# Reshaping a minibinder against an Enterococcus DUF1801 protein

The target, a DUF1801 domain-containing protein from Enterococcus (possibly one domain of it): MLKTDIQTFYPTYSALEKQKLTELQKLIHKIAEESQIEIVESTKWGQLSFATPNGTPLRIDRFSDTRIALFVHCQTHLIEDWRSLFSDTLNFSKNRAILFELDEPIPEEPLKICIDQAFNYHSKEKKG

The starting design, a 64-residue minibinder with two helices: QRRRRYREYEEERDRMMEAFEEFEAFEEEARRGGASPEEEALMERMEQEMDREFRQFKAAMEQQ

Co-folded model of the target and the binder:
């Protein structure tokens, strides 16, 4: 169940930004439900954040005039891993974000893999 | 000028988010160690201050 209303939390964002952020919020919850993982939403520090019991936090926010982002902690290895797996289908910024164009659909299949890995980060952080 | 302003926004956001991430790790460790009521109050105050700063930062950029 979505706890945070994007319309009221990001009130000055454009209608398209709000719609896209809501789509991403819903997708994150859908993936958590499919994996039977509990999410706690937080709005501290001015960004919508998603915490899970064994994962590393996710955040969503505006990135630029034409893009929103899914952020992870920059100290994780997640963006590096995802860039290796999905360079053809996802766009990234440095070591902290997956980027989504406002005028393109969110690619759910690769994102499901990424978000599941974030949800299990502390369960799967061990190196081989 | 708008392009330059957006680059400045992105760089400052990155700096603030790094601070949030470091503080979040500190909070997790303190709570795992059994944070005292005084420690919890301090962390809450710092959270509120950081949240206010980020909201003010975003509002300032949107009013330009």
């Amino acid at each position: 169940m979505l706890k945070t209303d994007i319309q009221t939390f990001y009130p000055t964002y454009s209608a398209l930004e709000k719609q896209k952020l809501t789509e991403l919020q819903k997708l994150i919850h859908k993936i958590a439900e499919e994996s039977q993982i509990e999410i706690v939403e937080s709005t501290k520090w001015g960004q919508l954040s998603f915490a899970t019991p064994n994962g590393t936090p996710l955040r969503i926010d505006r990135f630029s005039d034409t893009r929103i982002a899914l952020f992870v902690h920059c100290q994780t290895h997640l963006i590096e891993d995802w860039r290796s797996l999905f360079s053809d289908t996802l766009n990234f910024s440095k070591n902290r974000a997956i980027l989504f164009e406002l005028d393109e659909p969110i690619p759910e299949e690769p994102l499901k893999i990424c978000i599941d890995q974030a949800f299990n980060y502390h369960s799967k952080e061990k190196k081989g | 000028q708008r392009r330059r302003r957006y680059r400045e926004y992105e760089e400052e956001r990155d700096r603030m988010m790094e601070a949030f991430e470091e503080f979040e790790a500190f909070e997790e460790e303190a709570r795992r160690g059994g944070a005292s009521p005084e420690e919890e109050a301090l962390m809450e105050r710092m959270e509120q201050e950081m949240d206010r700063e980020f909201r003010q930062f975003k509002a300032a950029m949107e009013q330009q």

The site on the target combined strands and loops, with aromatic W45, F63, F71 and H73 set among basic K44, R59, R62, K94 and R96 and acidic D61 and D65. Binder helix 1 ran from target D65 across all of these rings, while helix 2 reached from the W45 loop to target T12 and Y13.

All structures and binding effects described here were inferred by computation, not observed. Each variant was made from the template, meaning the best design up to that point.

## 1. Y6S

Predicted binding was essentially unchanged by Y6S, and the starting design remained the template. Near the beginning of helix 1, Y6 had rested against target D65 and hydrogen-bonded to it, whereas the small serine made no lasting contact. That interaction apparently contributed little.

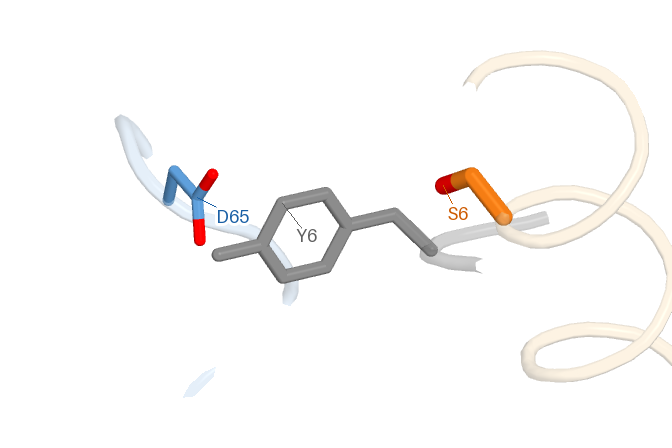
Y6S beside target D65, with the old side chain in gray, the new one in orange and the target in blue. Throughout, dashed lines are the polar contacts of just the one model drawn; a bond that most other predictions lack is treated as absent in the text.

## 2. M17L/F54M

M17L/F54M was a better predicted binder and became the template. In helix 1, leucine preserved the packing of M17 against target F71. In helix 2, F54 had covered target W45, G46 and Q47, while methionine touched only W45. Elsewhere, binder E21 gained packing against target W45 and R59, and binder E24 against target K44.

Both replacements kept hydrophobic character while changing shape, which may have let the helices settle better around the target's W45. Their separate contributions are unknown.

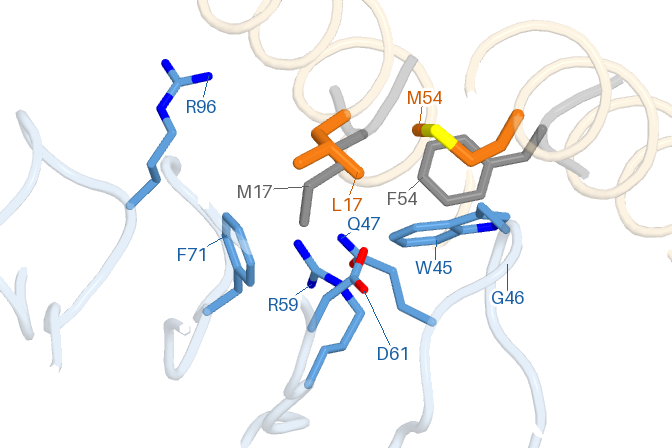
M17L/F54M with target W45, G46, Q47 and F71.

## 3. D14L

D14L greatly reduced predicted binding. The aspartate in helix 1 had formed salt bridges with target K94 and R96, and with leucine there the binder could not be placed reliably. Leucine has a similar branched shape but no charge, so it probably left this basic patch without a partner.

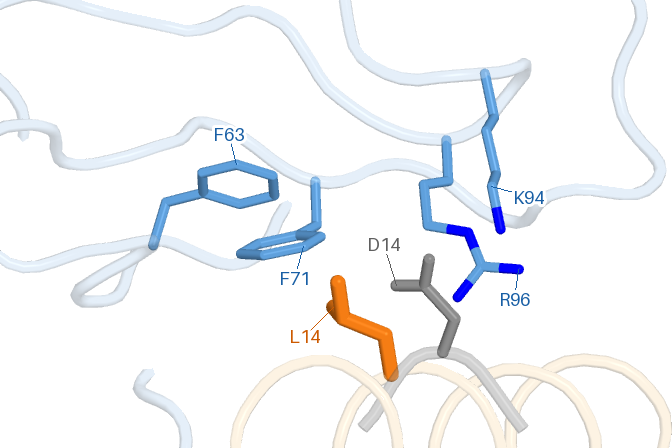
D14L with target F63, F71, K94 and R96.

## 4. E10D/E21K/E22S

The helix 1 variant E10D/E21K/E22S was a far poorer predicted binder, with no dependable binding geometry. E10 had only grazed target F63 and S64, as E22 had target Q75. E21 was more engaged, lying against target W45, R59 and H73, pairing with the charge of R59 and hydrogen-bonding to the C74 backbone. Reversing its charge beside an arginine is a plausible cause, although the other replacements may have contributed.

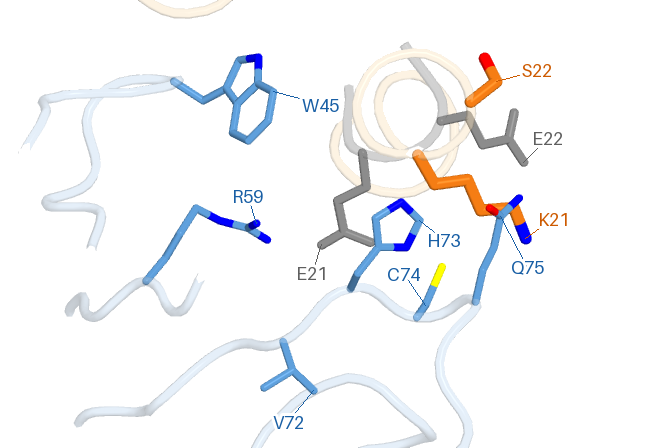
E21K/E22S with target W45, R59, H73, C74 and Q75.

## 5. E18D/E24M/A25G

Predicted binding improved with E18D/E24M/A25G, and all three helix 1 replacements entered the template. E18 had leaned on target C74, while the shorter D18 formed a salt bridge with target R96. M24 kept the glutamate's packing against target W45 and H73 but gave up its contacts with K44, including a salt bridge, and its hydrogen bond to H73. G25 lost the alanine's faint contact with target H73 and Q75.

Nearby, binder L17 gained contact with target R96, and binder E21 left target R59 and packed against C74. A better-placed carboxylate and a nonpolar neighbor for the target's tryptophan could both have helped, but neither was tested alone.

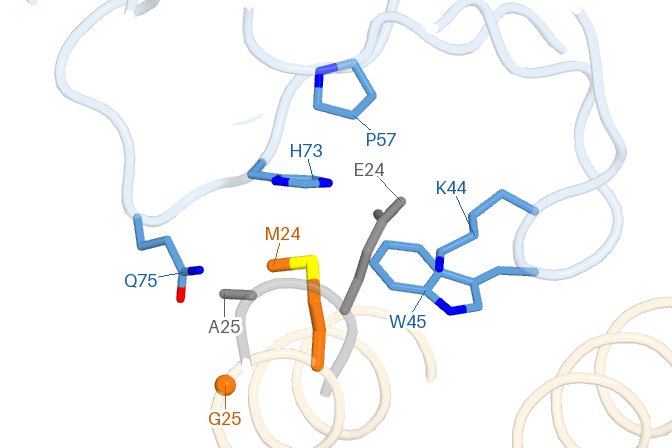
E24M/A25G with target K44, W45, H73 and Q75.

## 6. E47N

E47N was predicted to diminish binding and was not kept. From helix 2, E47 had made a salt bridge with target K44 and a hydrogen bond to target W45. The shorter, neutral asparagine managed only a hydrogen bond to K44. New salt bridges from binder E21 to target R59 and binder E27 to target K44 apparently did not compensate.

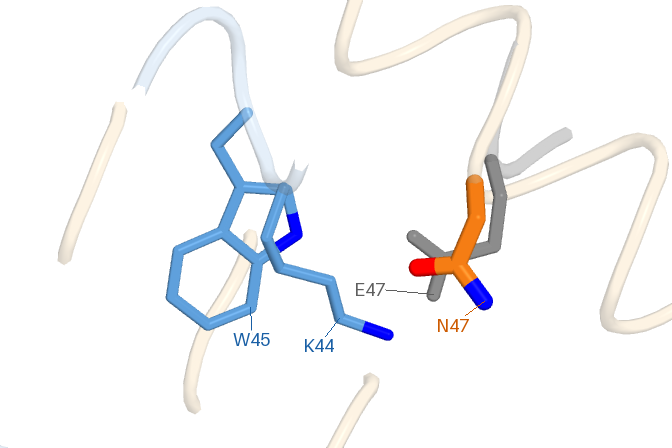
E47N with target K44 and W45.

## 7. E10R

With E10R, predicted binding was sharply reduced. E10 had lain against target F63, and the arginine variant yielded no trustworthy complex. Since the glutamate had no salt bridge, its contacts alone do not explain so large a loss. Added bulk or a positive charge near a largely basic site may be responsible.

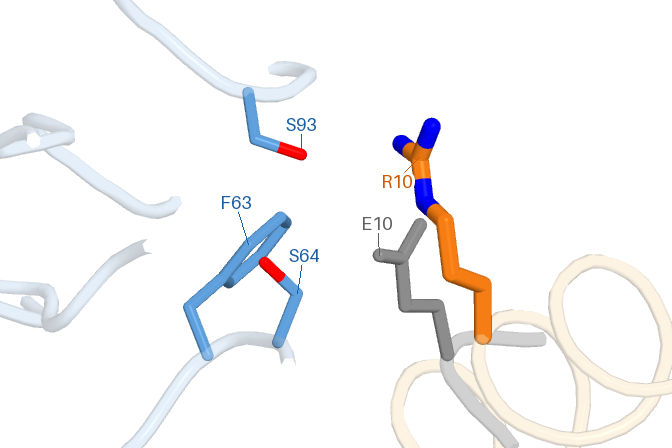
E10R laid onto the template's pose, with target F63, S64 and S93.

## 8. E10K

E10K also made a much poorer predicted binder. The packing of E10 against target F63 again gave way to an uncertain placement of the whole binder. Lysine is slimmer than arginine, so the shared result points toward their positive charge or length more than the shape of the tip.

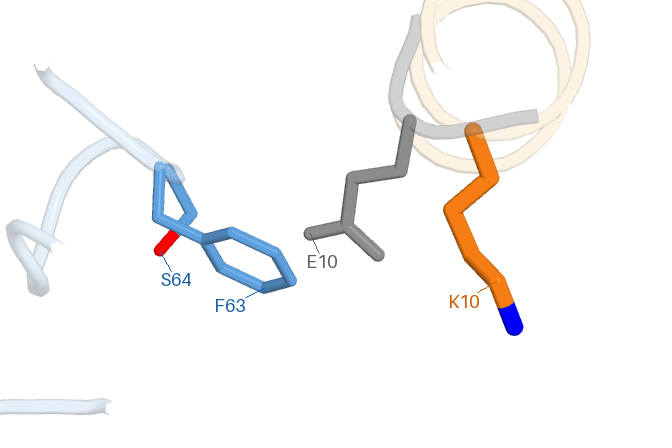
E10K laid onto the template's pose, with target F63 and S64.

## 9. R2P/F20Y/K58I

R2P/F20Y/K58I was predicted to diminish binding severely, leaving no well-defined complex. In helix 1, R2 had paired with target D65, and F20 had rested on target W45. In helix 2, K58 had formed a salt bridge with target D61 and hydrogen bonds to target Y13 and the G46 backbone.

Isoleucine cannot supply that polar network, proline can disturb a helix, and tyrosine adds a hydroxyl to a nonpolar contact. Any of these could have mattered.

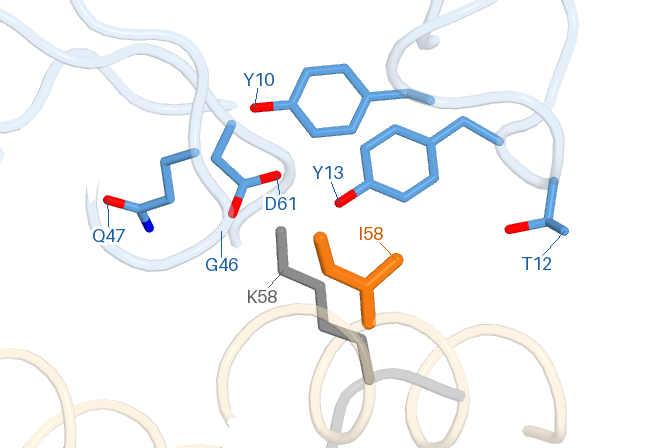
K58I laid onto the template's pose, with target Y13, G46 and D61.

## 10. Y6L/R13I

Predicted binding was much reduced by Y6L/R13I. L6 still touched target D65 but lost the tyrosine's contact with S64. Further along helix 1, R13 had lain against target F63 and hydrogen-bonded to the backbone of target R62 and F63, whereas I13 made no stable contact. Binder E10 also came away from target F63.

Because position 6 had tolerated serine in an earlier template, R13I is the likelier cause. Isoleucine has neither the reach nor the hydrogen-bond donors of an arginine side chain.

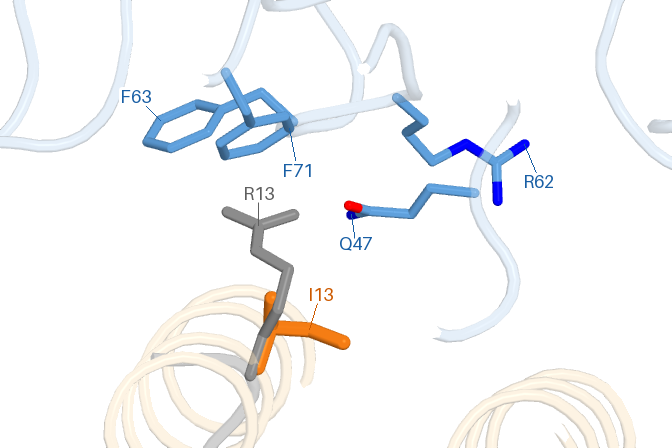
R13I with target R62, F63 and F71.

## 11. E21N

E21N produced a far poorer predicted binder. In this template, E21 fitted against target W45, H73 and C74, accepted a hydrogen bond from the C74 backbone and formed a salt bridge with target R96. With asparagine, no convincing arrangement emerged. Losing charge and length together probably broke this cluster of interactions.

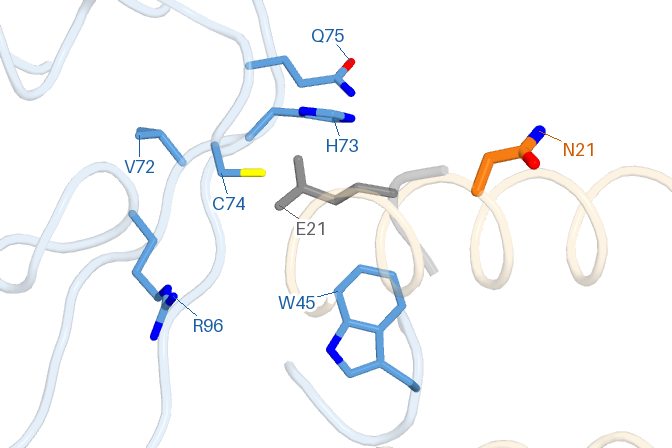
E21N with target W45, H73, C74 and R96.

## 12. L17T

L17T strongly reduced predicted binding. L17 had nestled among target W45, F71 and R96, and the threonine variant found no reliable seat. Methionine and leucine had both been accommodated here, which suggests a need for a sizable hydrophobic side chain. Threonine is smaller, partly polar and less favorable in a helix.

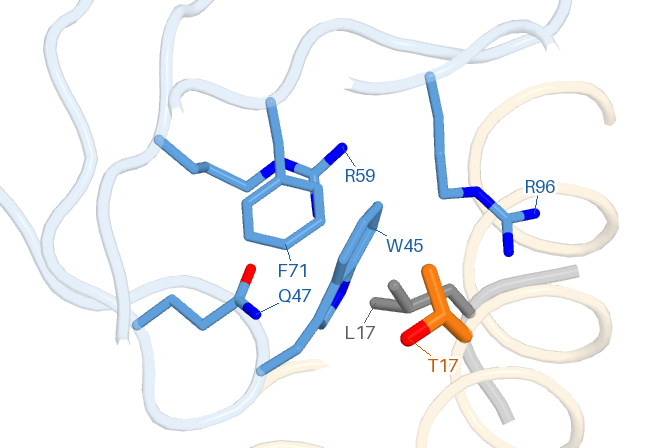
L17T with target W45, F71 and R96.

## 13. E21D

Predicted binding was greatly reduced by E21D. Aspartate kept the contacts with target H73, C74 and R96 and added a salt bridge to R59, but no longer touched W45. Binder M24 gained contact with target K44, and binder E28 hydrogen-bonded to target T56 and H73.

The other end of helix 1 loosened, however: R2 lost target D65, E10 lost target F63, and R13 lost its bond to the target's R62 backbone. The shorter side chain may have shifted the helix to satisfy its own partners at the expense of distant ones.

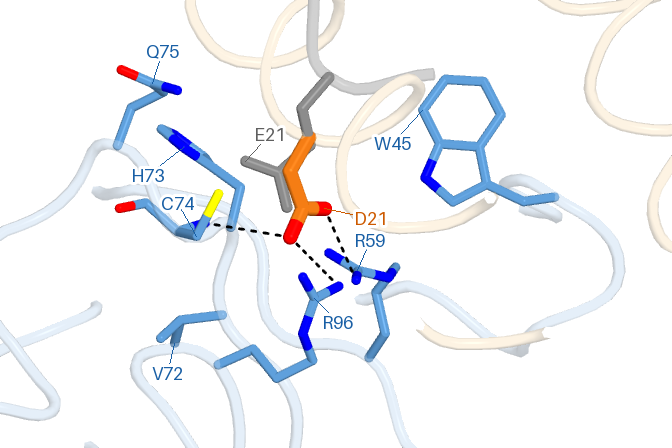
E21D with target W45, R59, H73, C74 and R96.

## 14. E28Q/E62D

E28Q/E62D left predicted binding about unchanged, so the template stayed as it was. Position 28 in helix 1 had no persistent target contact with either side chain. Near the end of helix 2, D62 reproduced the glutamate's hydrogen bond to target T12 and salt bridge with target R62, consistent with the similar outcome.

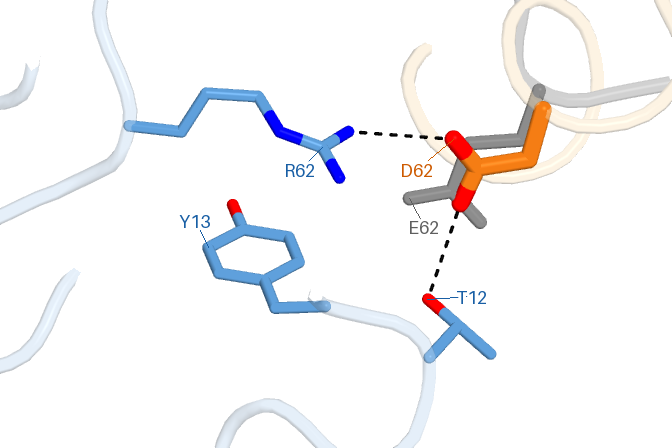
E62D with target T12, Y13 and R62.

## 15. M61F

M61F was predicted to boost binding and was carried into the template. In helix 2, M61 had made no lasting contact, and phenylalanine only brushed target R62. Binder E10 gained packing against target S64, and binder E62 against target T12, while binder R2 lost its salt bridge to target D65. The ring may have adjusted how the binder sat, but these small changes do not clearly explain the gain.

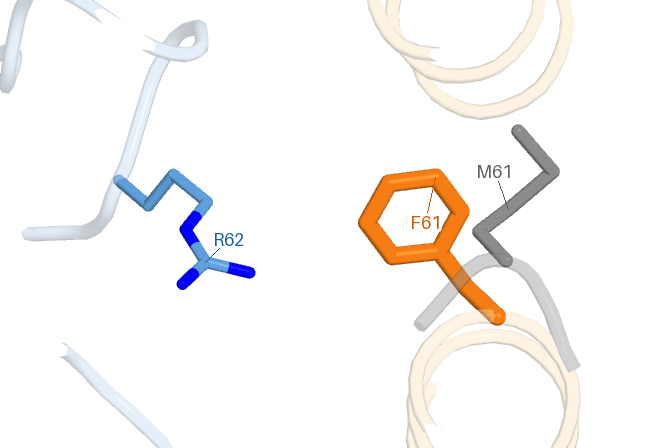
M61F with target R62.

## 16. M24Y/D51S/M54A

M24Y/D51S/M54A was a much poorer predicted binder, with no credible docking arrangement. All three original residues had touched target W45, with M24 also against target H73 and M54 against target G46. D51 had contacted target T43 and hydrogen-bonded to the backbone of W45 and G46.

Enlarging the helix 1 residue while shrinking the two on helix 2 probably spoiled the fit around this loop, though no single replacement can be blamed.

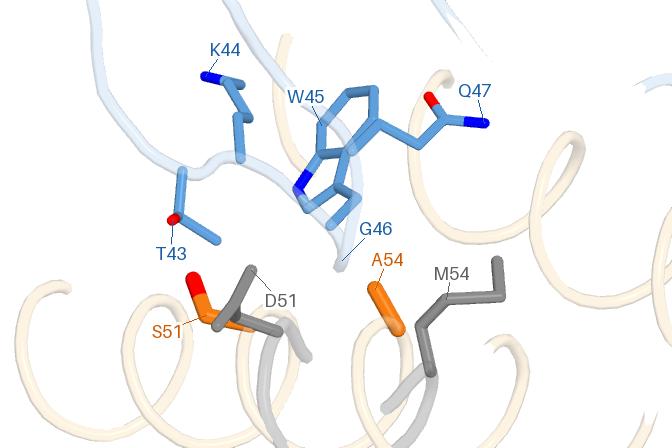
D51S/M54A laid onto the template's pose, with target T43, W45 and G46.

## 17. E10R

Tried on the template containing F61, E10R again greatly reduced predicted binding. E10 now lay against both target F63 and S64, and arginine left the binder's position unresolved. The intolerance therefore seems not to have been peculiar to the earlier template.

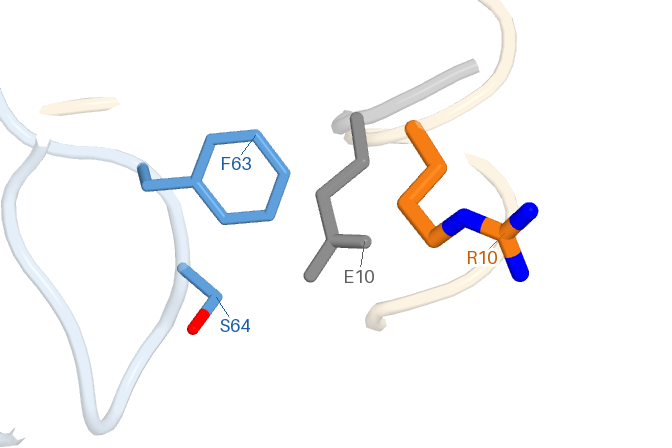
E10R laid onto the template's pose, with target F63 and S64.

## 18. Y6S/E10R

Y6S/E10R was predicted to diminish binding steeply. Y6 had contacted target R62, S64 and D65, next to binder E10 on target F63 and S64, and the variant had no reliable bound form. E10R alone was enough for such a loss, and any room freed by the serine did not rescue it.

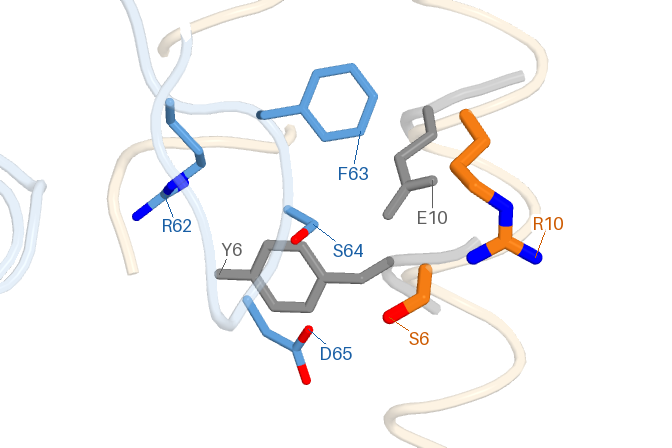
Y6S/E10R laid onto the template's pose, with target R62, F63, S64 and D65.

## 19. E62D

On its own, E62D improved predicted binding and was retained. Aspartate preserved the hydrogen bond and packing with target T12 and the salt bridge with target R62, while binder Y9 gained contact with that arginine.

The shorter acid may have held the arginine closer to the binder. The same replacement had brought no gain in variant 14, so its benefit may depend on having F61 or on leaving E28 in place.

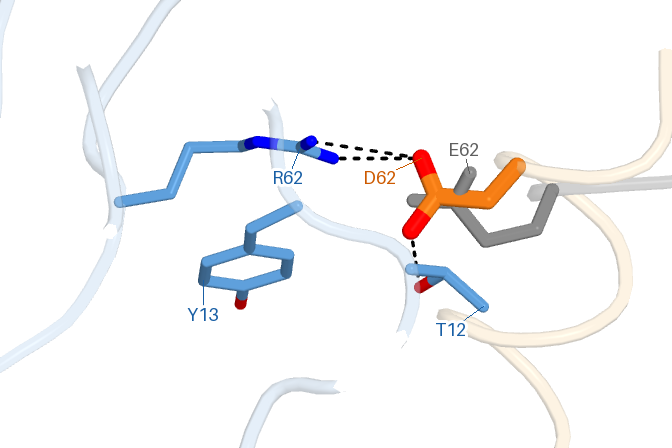
E62D with target T12, Y13 and R62.

## The resulting design

Variant 19 was the best design overall and a far better predicted binder than the start, carrying M17L/E18D/E24M/A25G/F54M/M61F/E62D.

Its sequence: QRRRRYREYEEERDRMLDAFEEFMGFEEEARRGGASPEEEALMERMEQEMDREMRQFKAAFDQQ

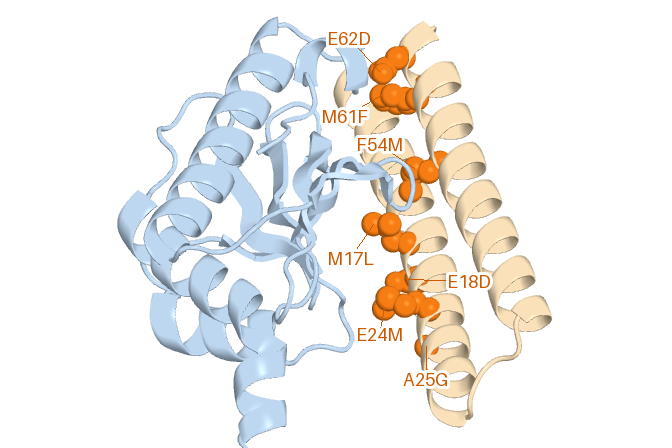
The final complex, with the target in pale blue, the binder in pale orange and side chains that differ from the start as orange spheres.

## What this target wants from a binder

The predictions favor hydrophobic side chains around target W45 and F71, supplied by binder L17, F20, M24, M50 and M54. Beside these, they favor acids facing basic residues: binder D14, D18 and E21 at the target's K94 and R96 patch, E47 at target K44, and D62 at target R62, with phenylalanine at binder position 61. Length appears to matter along with charge, since position 21 needed glutamate while position 62 did better with aspartate in the final context.

The favored designs also kept hydrogen bonds to the target backbone from binder R13, E21, D51 and K58, although only E21 among these was tested alone. The predictions argue against a basic residue at binder position 10, a small polar one at 17, and loss of the negative charge at 14, 21 or 47.